The target is a DUF4279 domain-containing protein from Acinetobacter.

Target sequence: MEHTDLDHYNFILHFYIKHTYKPLALIQKKIPLPMSNGWDIGTERRAPNGEKLGGIRKETYWNYQIQIQGRRDFFNYSVTFLIDLIQKHQLEEFFQEITSDGGEVNLIINLMSNRNIGDTLTIKQLQLLAKYNINLGVEYFS

Starting nanobody, numbered sequentially along the chain: QVQLVETGGGLVQPGGSLRLSCTASGFYLSPFDRTWYRQAPGKQRELVAVIDPKSEDINYTDSVRGRFTISRDNTKNMVYLQMNSLKPEDTAVYYCNVDISNSWGQGTQVTVSS

All structures and binding effects described here are computed, not measured.

## Variant 1: position 28

Tyr28→Phe in CDR1 leaves predicted affinity essentially unchanged. Tyrosine packs against target His14, Ile108, Asn110 and Glu139, while phenylalanine keeps only Ile108 and Glu139. The hydroxyl appears to add little, and the starting design remains the baseline.

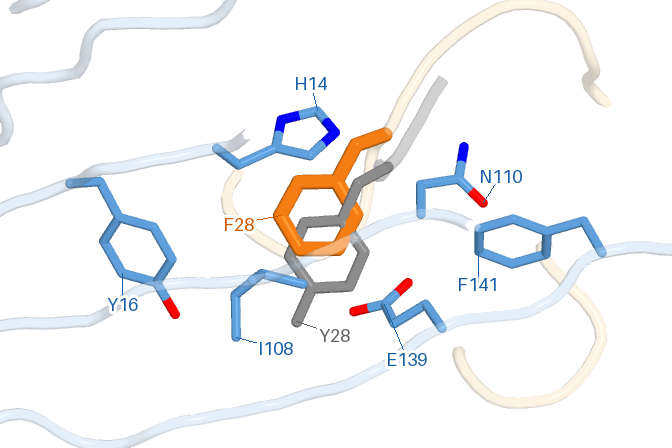
Tyr28→Phe near target His14, Ile108, Asn110 and Glu139, with the old side chain gray, the new one orange and target residues blue. Only one of the repeated predictions is pictured each time, with dashes for its possible hydrogen bonds; the text goes by what most predictions agree on, which may be fewer bonds.

## Variant 2: position 52

Asp52→Asn in CDR2 is predicted to destabilize the complex and is dropped. Aspartate only grazes target Arg45, and the variant has no reliable pose. The charge may matter, or aspartate may support the loop's shape.

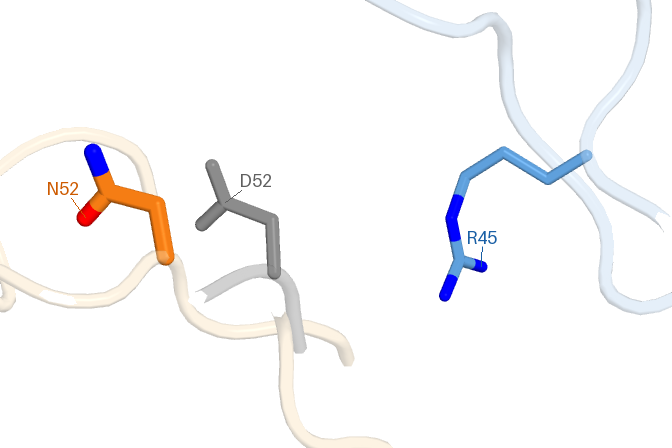
Asp52→Asn beside target Arg45.

## Variant 3: position 31

With Pro31→Val in CDR1, the prediction holds level. Proline rests against target His14, Tyr16 and Tyr61. Valine retains only Tyr16, while binder Leu47 picks up target Gly54, possibly compensating. Proline stays.

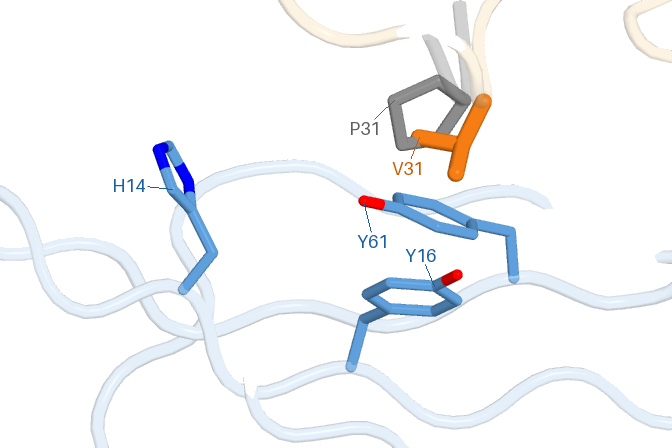
Pro31→Val with target His14, Tyr16 and Tyr61.

## Variant 4: position 99

Asp99→Ala in CDR3 increases predicted affinity. Aspartate forms a salt bridge with target Arg57, whereas alanine merely brushes target Arg46, Ala47, Pro48 and Leu53. Binder Asp33 already pairs with that arginine, so a second carboxylate may not repay the cost of shedding its water. This variant becomes the baseline.

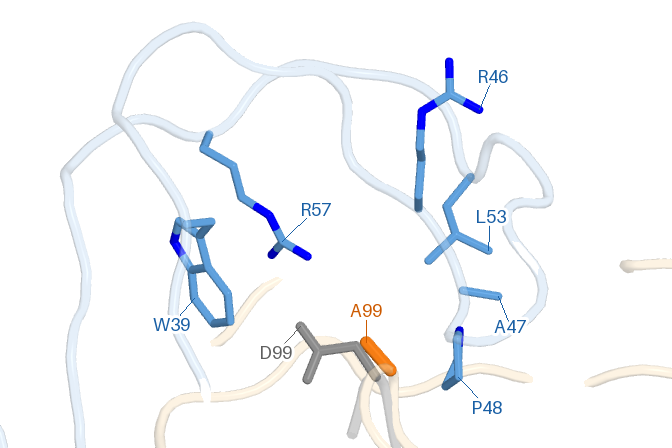
Asp99→Ala among target Arg46, Ala47, Pro48, Leu53 and Arg57.

## Variant 5: position 57

Asp57→Asn in CDR2 makes no appreciable difference to predicted affinity. Salt bridges to target Arg45 and Lys58 give way to packing against both and a hydrogen bond to the target's Ile56 backbone. A backbone hydrogen bond with Arg45 persists. The trade looks even, and the baseline stands.

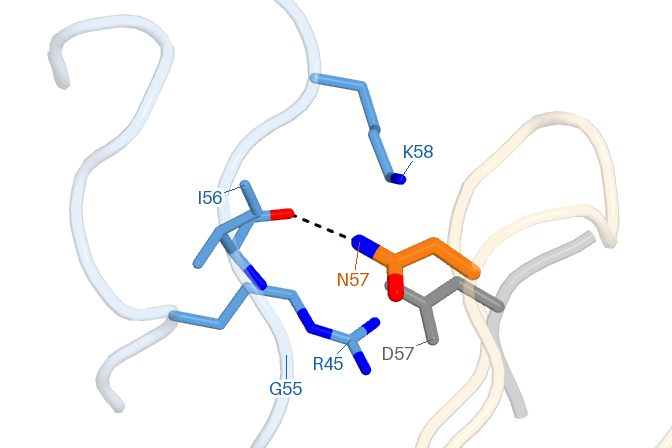
Asp57→Asn with target Arg45, Ile56 and Lys58.

## Variant 6: positions 28, 32, 57 and 59

Tyr28→Ile/Phe32→Trp/Asp57→Asn/Asn59→Glu comes out ahead in the prediction. In CDR1, Ile28 exchanges target Ile108 for Ile12 while keeping His14, Asn110 and Glu139. The larger ring of Trp32 retains target Asn37 and Trp39 and reaches Pro48 in place of Tyr61.

In CDR2, Asn57 again gives up the salt bridges, this time hydrogen-bonding to target Arg45 as well as the Ile56 backbone. Binder Glu59 lies against target Gly54 and Gly55, replacing asparagine's hydrogen bond to the target's Leu53 backbone.

Elsewhere, binder Leu29 gains a backbone hydrogen bond with target Glu139, binder Ile100 meets target Pro48, and binder Phe27 leaves target Gln65. No single substitution can be credited, and all four enter the baseline.

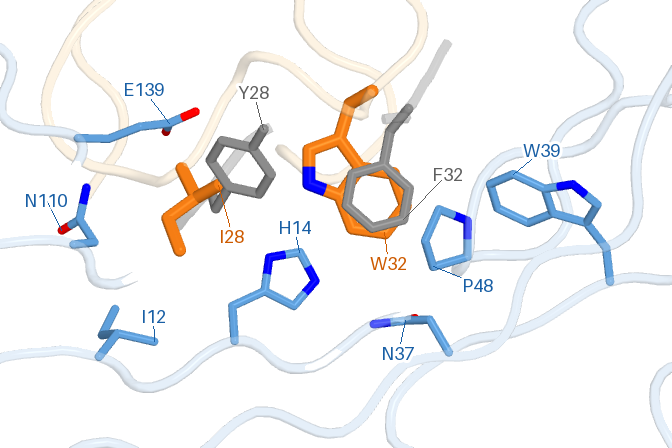
Tyr28→Ile/Phe32→Trp with target Ile12, His14, Asn37, Trp39, Pro48, Asn110 and Glu139.

## Variant 7: position 33

Predicted affinity decreases sharply with Asp33→Glu in CDR1. Aspartate forms salt bridges with target Arg45 and Arg57 and touches Leu53, while the variant cannot be placed with confidence. Since the charge is unchanged, the extra methylene probably pushes the carboxylate out of position between the arginines. Aspartate is kept.

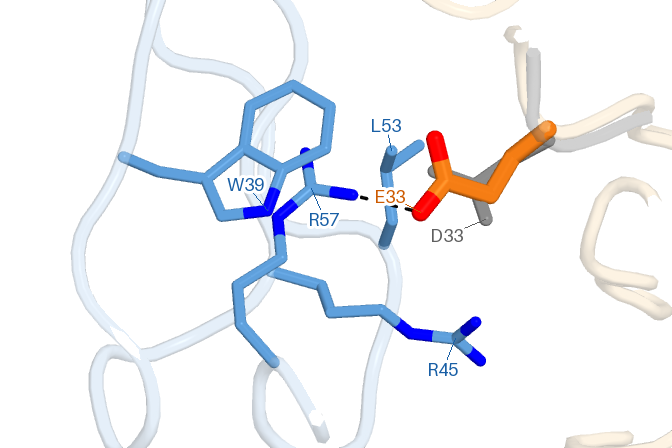
Asp33→Glu with target Arg45, Leu53 and Arg57.

## Variant 8: position 57

Asn57→Ala falls behind the baseline in the prediction. Alanine preserves the backbone hydrogen bond with target Arg45 but loses asparagine's other contacts with Arg45, Ile56 and Lys58, which likely explains the decline. CDR1 also shifts: Leu29 gains target Ile108, Gly137 and Glu139 as Ile28 loses His14 and Asn110. Asparagine stays.

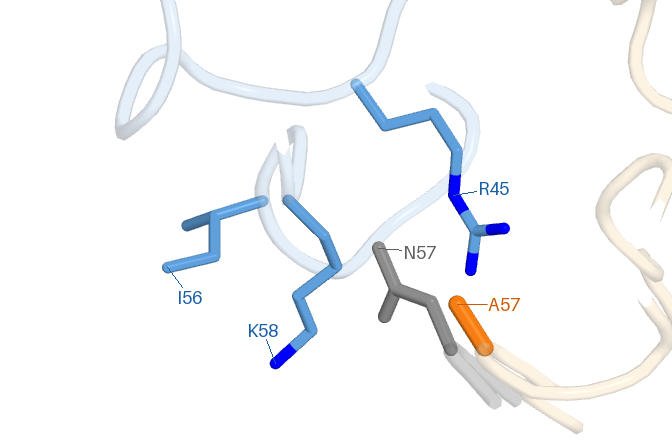
Asn57→Ala beside target Arg45, Ile56 and Lys58.

## Variant 9: positions 28, 33, 59 and 99

Ile28→Thr/Asp33→Thr/Glu59→Leu/Ala99→Leu is predicted to destabilize the complex severely, and none of it is adopted. No dependable pose emerges. Threonine offers less nonpolar surface at 28 and cannot replace the salt bridges at 33. Leucine removes the charge beside the target's glycines at 59 and adds bulk near target Pro48 at 99. Losing Asp33 is a plausible cause, but the effects cannot be separated.

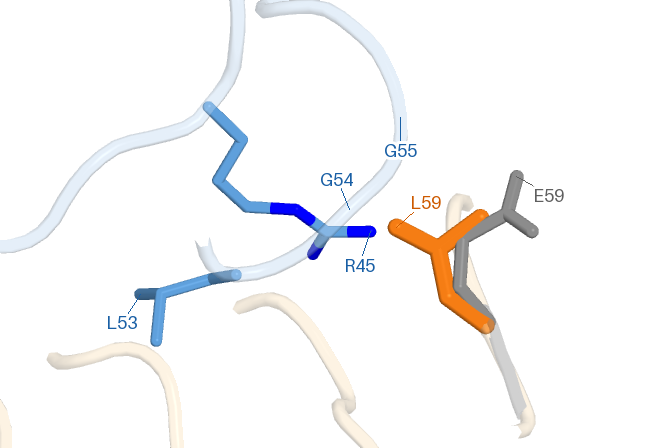
Glu59→Leu, with the variant laid onto the earlier design's pose, near target Arg45, Leu53, Gly54 and Gly55.

## Variant 10: position 28

Ile28→Asn comes out far behind in the prediction and is discarded. Isoleucine packs against target Ile12, His14, Asn110 and Glu139, while the asparagine variant lacks a credible pose. Tyrosine, phenylalanine and isoleucine are all tolerated here, suggesting a need for nonpolar bulk that a small amide cannot supply.

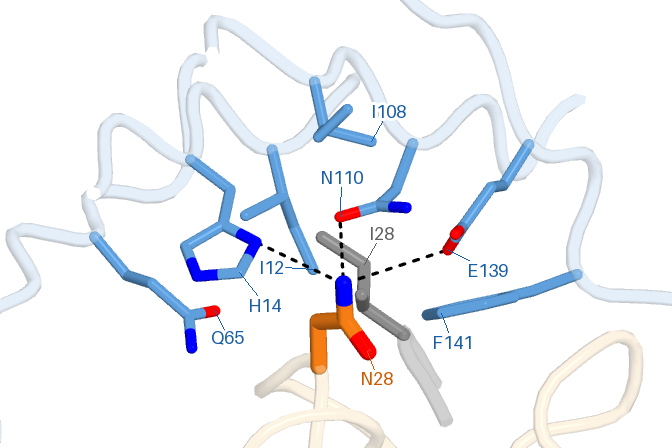
Ile28→Asn among target Ile12, His14, Asn110 and Glu139.

## Variant 11: position 53

Pro53→Asp in CDR2 is predicted to stabilize the complex. Proline has no consistent contact with the target, but aspartate forms a salt bridge with target Lys18. Binder Pro31 also reaches Lys18, and binder Leu29 packs against target Ile108 and Glu139. These gains seem to outweigh repulsion between the new aspartate and target Glu59. Asp53 joins the baseline.

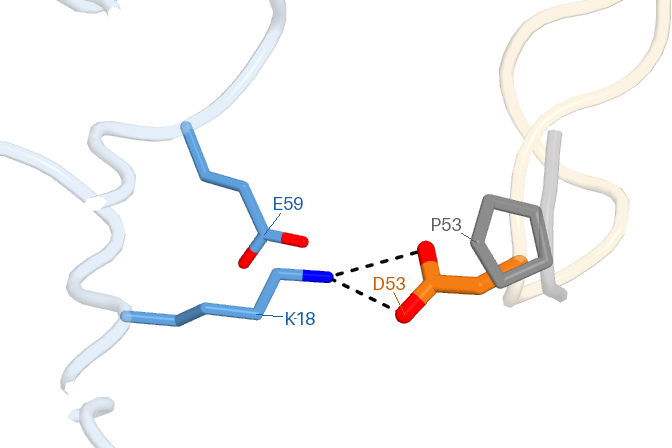
Pro53→Asp with target Lys18 and Glu59.

## Variant 12: position 57

Asn57→Asp decreases predicted affinity, so asparagine remains. Salt bridges to target Arg45 and Lys58 return, but the hydrogen bond to the Ile56 backbone disappears, along with asparagine's side-chain hydrogen bond to Arg45. The two residues tie in variant 5, so the preference apparently depends on the surrounding substitutions. Asparagine's extra bond to Arg45, absent in that variant, may tip the balance.

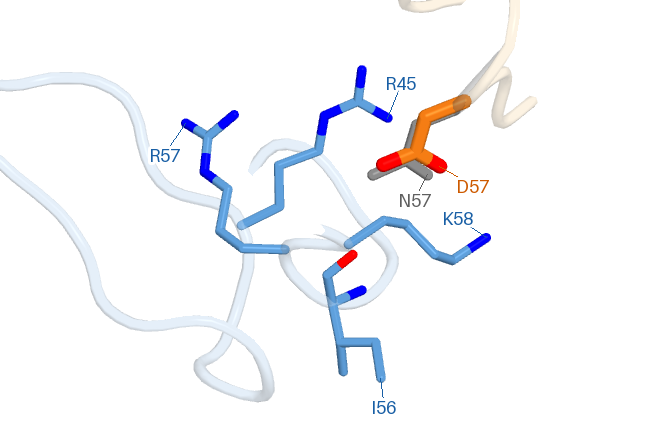
Asn57→Asp with target Arg45, Ile56, Arg57 and Lys58.

## Variant 13: position 51

Ile51→Tyr in CDR2 brings a large decrease in predicted affinity and is set aside. Isoleucine scarcely contacts target Arg45, and the variant's pose is uncertain, so contacts explain little. This position usually faces the nanobody's core, where a bulky ring could distort the loop.

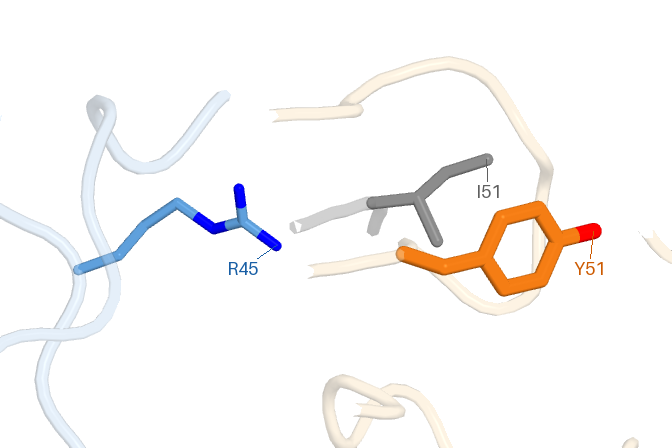
Ile51→Tyr near target Arg45.

## Variant 14: position 52

Asp52→Trp is predicted to destabilize the complex strongly, leaving the baseline as it is. Aspartate's glancing contact with target Arg45 gives way to no trustworthy pose. Like asparagine, tryptophan removes the charge, and its size may additionally crowd the loop.

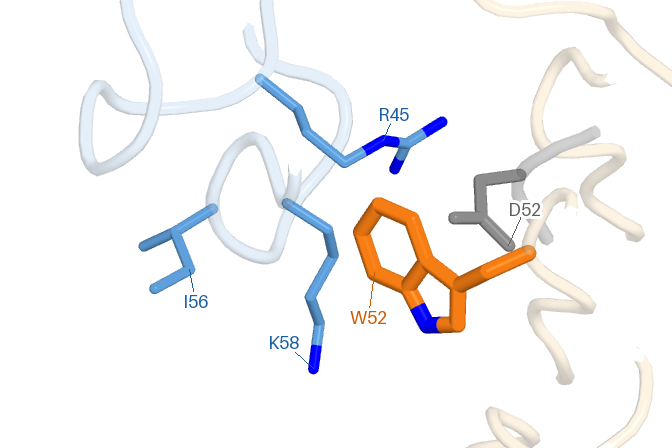
Asp52→Trp near target Arg45, Ile56 and Lys58.

## Variant 15: position 51

With Ile51→Leu, predicted affinity increases, and the substitution is kept. Both residues only skim target Arg45, so local contacts do not explain the gain. Farther away, binder Gln3 and Ser25 meet target Phe141, binder Gly26 forms a backbone hydrogen bond with target Asn110, and binder Pro31 loses target Lys18. Leucine may subtly adjust how the nanobody sits without the crowding suspected for tyrosine.

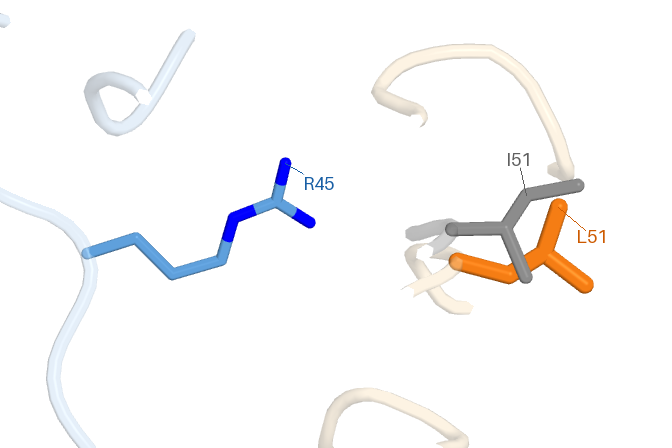
Ile51→Leu near target Arg45.

## The resulting design

Variant 15 is the best overall, with a confidently modelled interface and predicted affinity far above the start. It carries Tyr28→Ile/Phe32→Trp/Ile51→Leu/Pro53→Asp/Asp57→Asn/Asn59→Glu/Asp99→Ala.

Final sequence: QVQLVETGGGLVQPGGSLRLSCTASGFILSPWDRTWYRQAPGKQRELVAVLDDKSENIEYTDSVRGRFTISRDNTKNMVYLQMNSLKPEDTAVYYCNVAISNSWGQGTQVTVSS

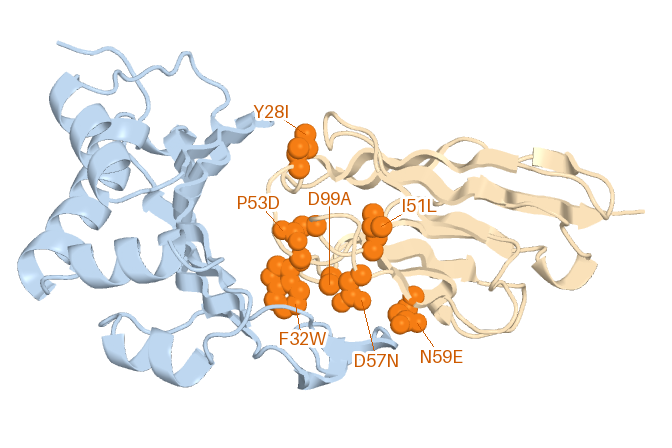
The whole final complex, with the target pale blue, the binder pale orange and side chains that differ from the start as orange spheres.

## What this target wants

The predictions favor precisely placed charges: binder Asp33 between target Arg45 and Arg57, Asp53 facing target Lys18, and aspartate retained at 52. More salt bridges do not always help. Small, neutral alanine is preferred at binder position 99, and hydrogen-bonding asparagine at 57 in the later designs.

In CDR1, the models favor nonpolar bulk at 28. In the final complex, the backbone of binder residues 26 to 29 hydrogen-bonds with target Glu139, Leu29 packs against target Ile108, and Trp32 lies against target Trp39, Pro48 and Tyr61, though these features are not tested individually. Position 51 does best with aliphatic leucine.

The predictions argue against lengthening Asp33, placing a small polar residue at 28, trimming 57 to alanine, or putting large aromatic rings at 51 or 52.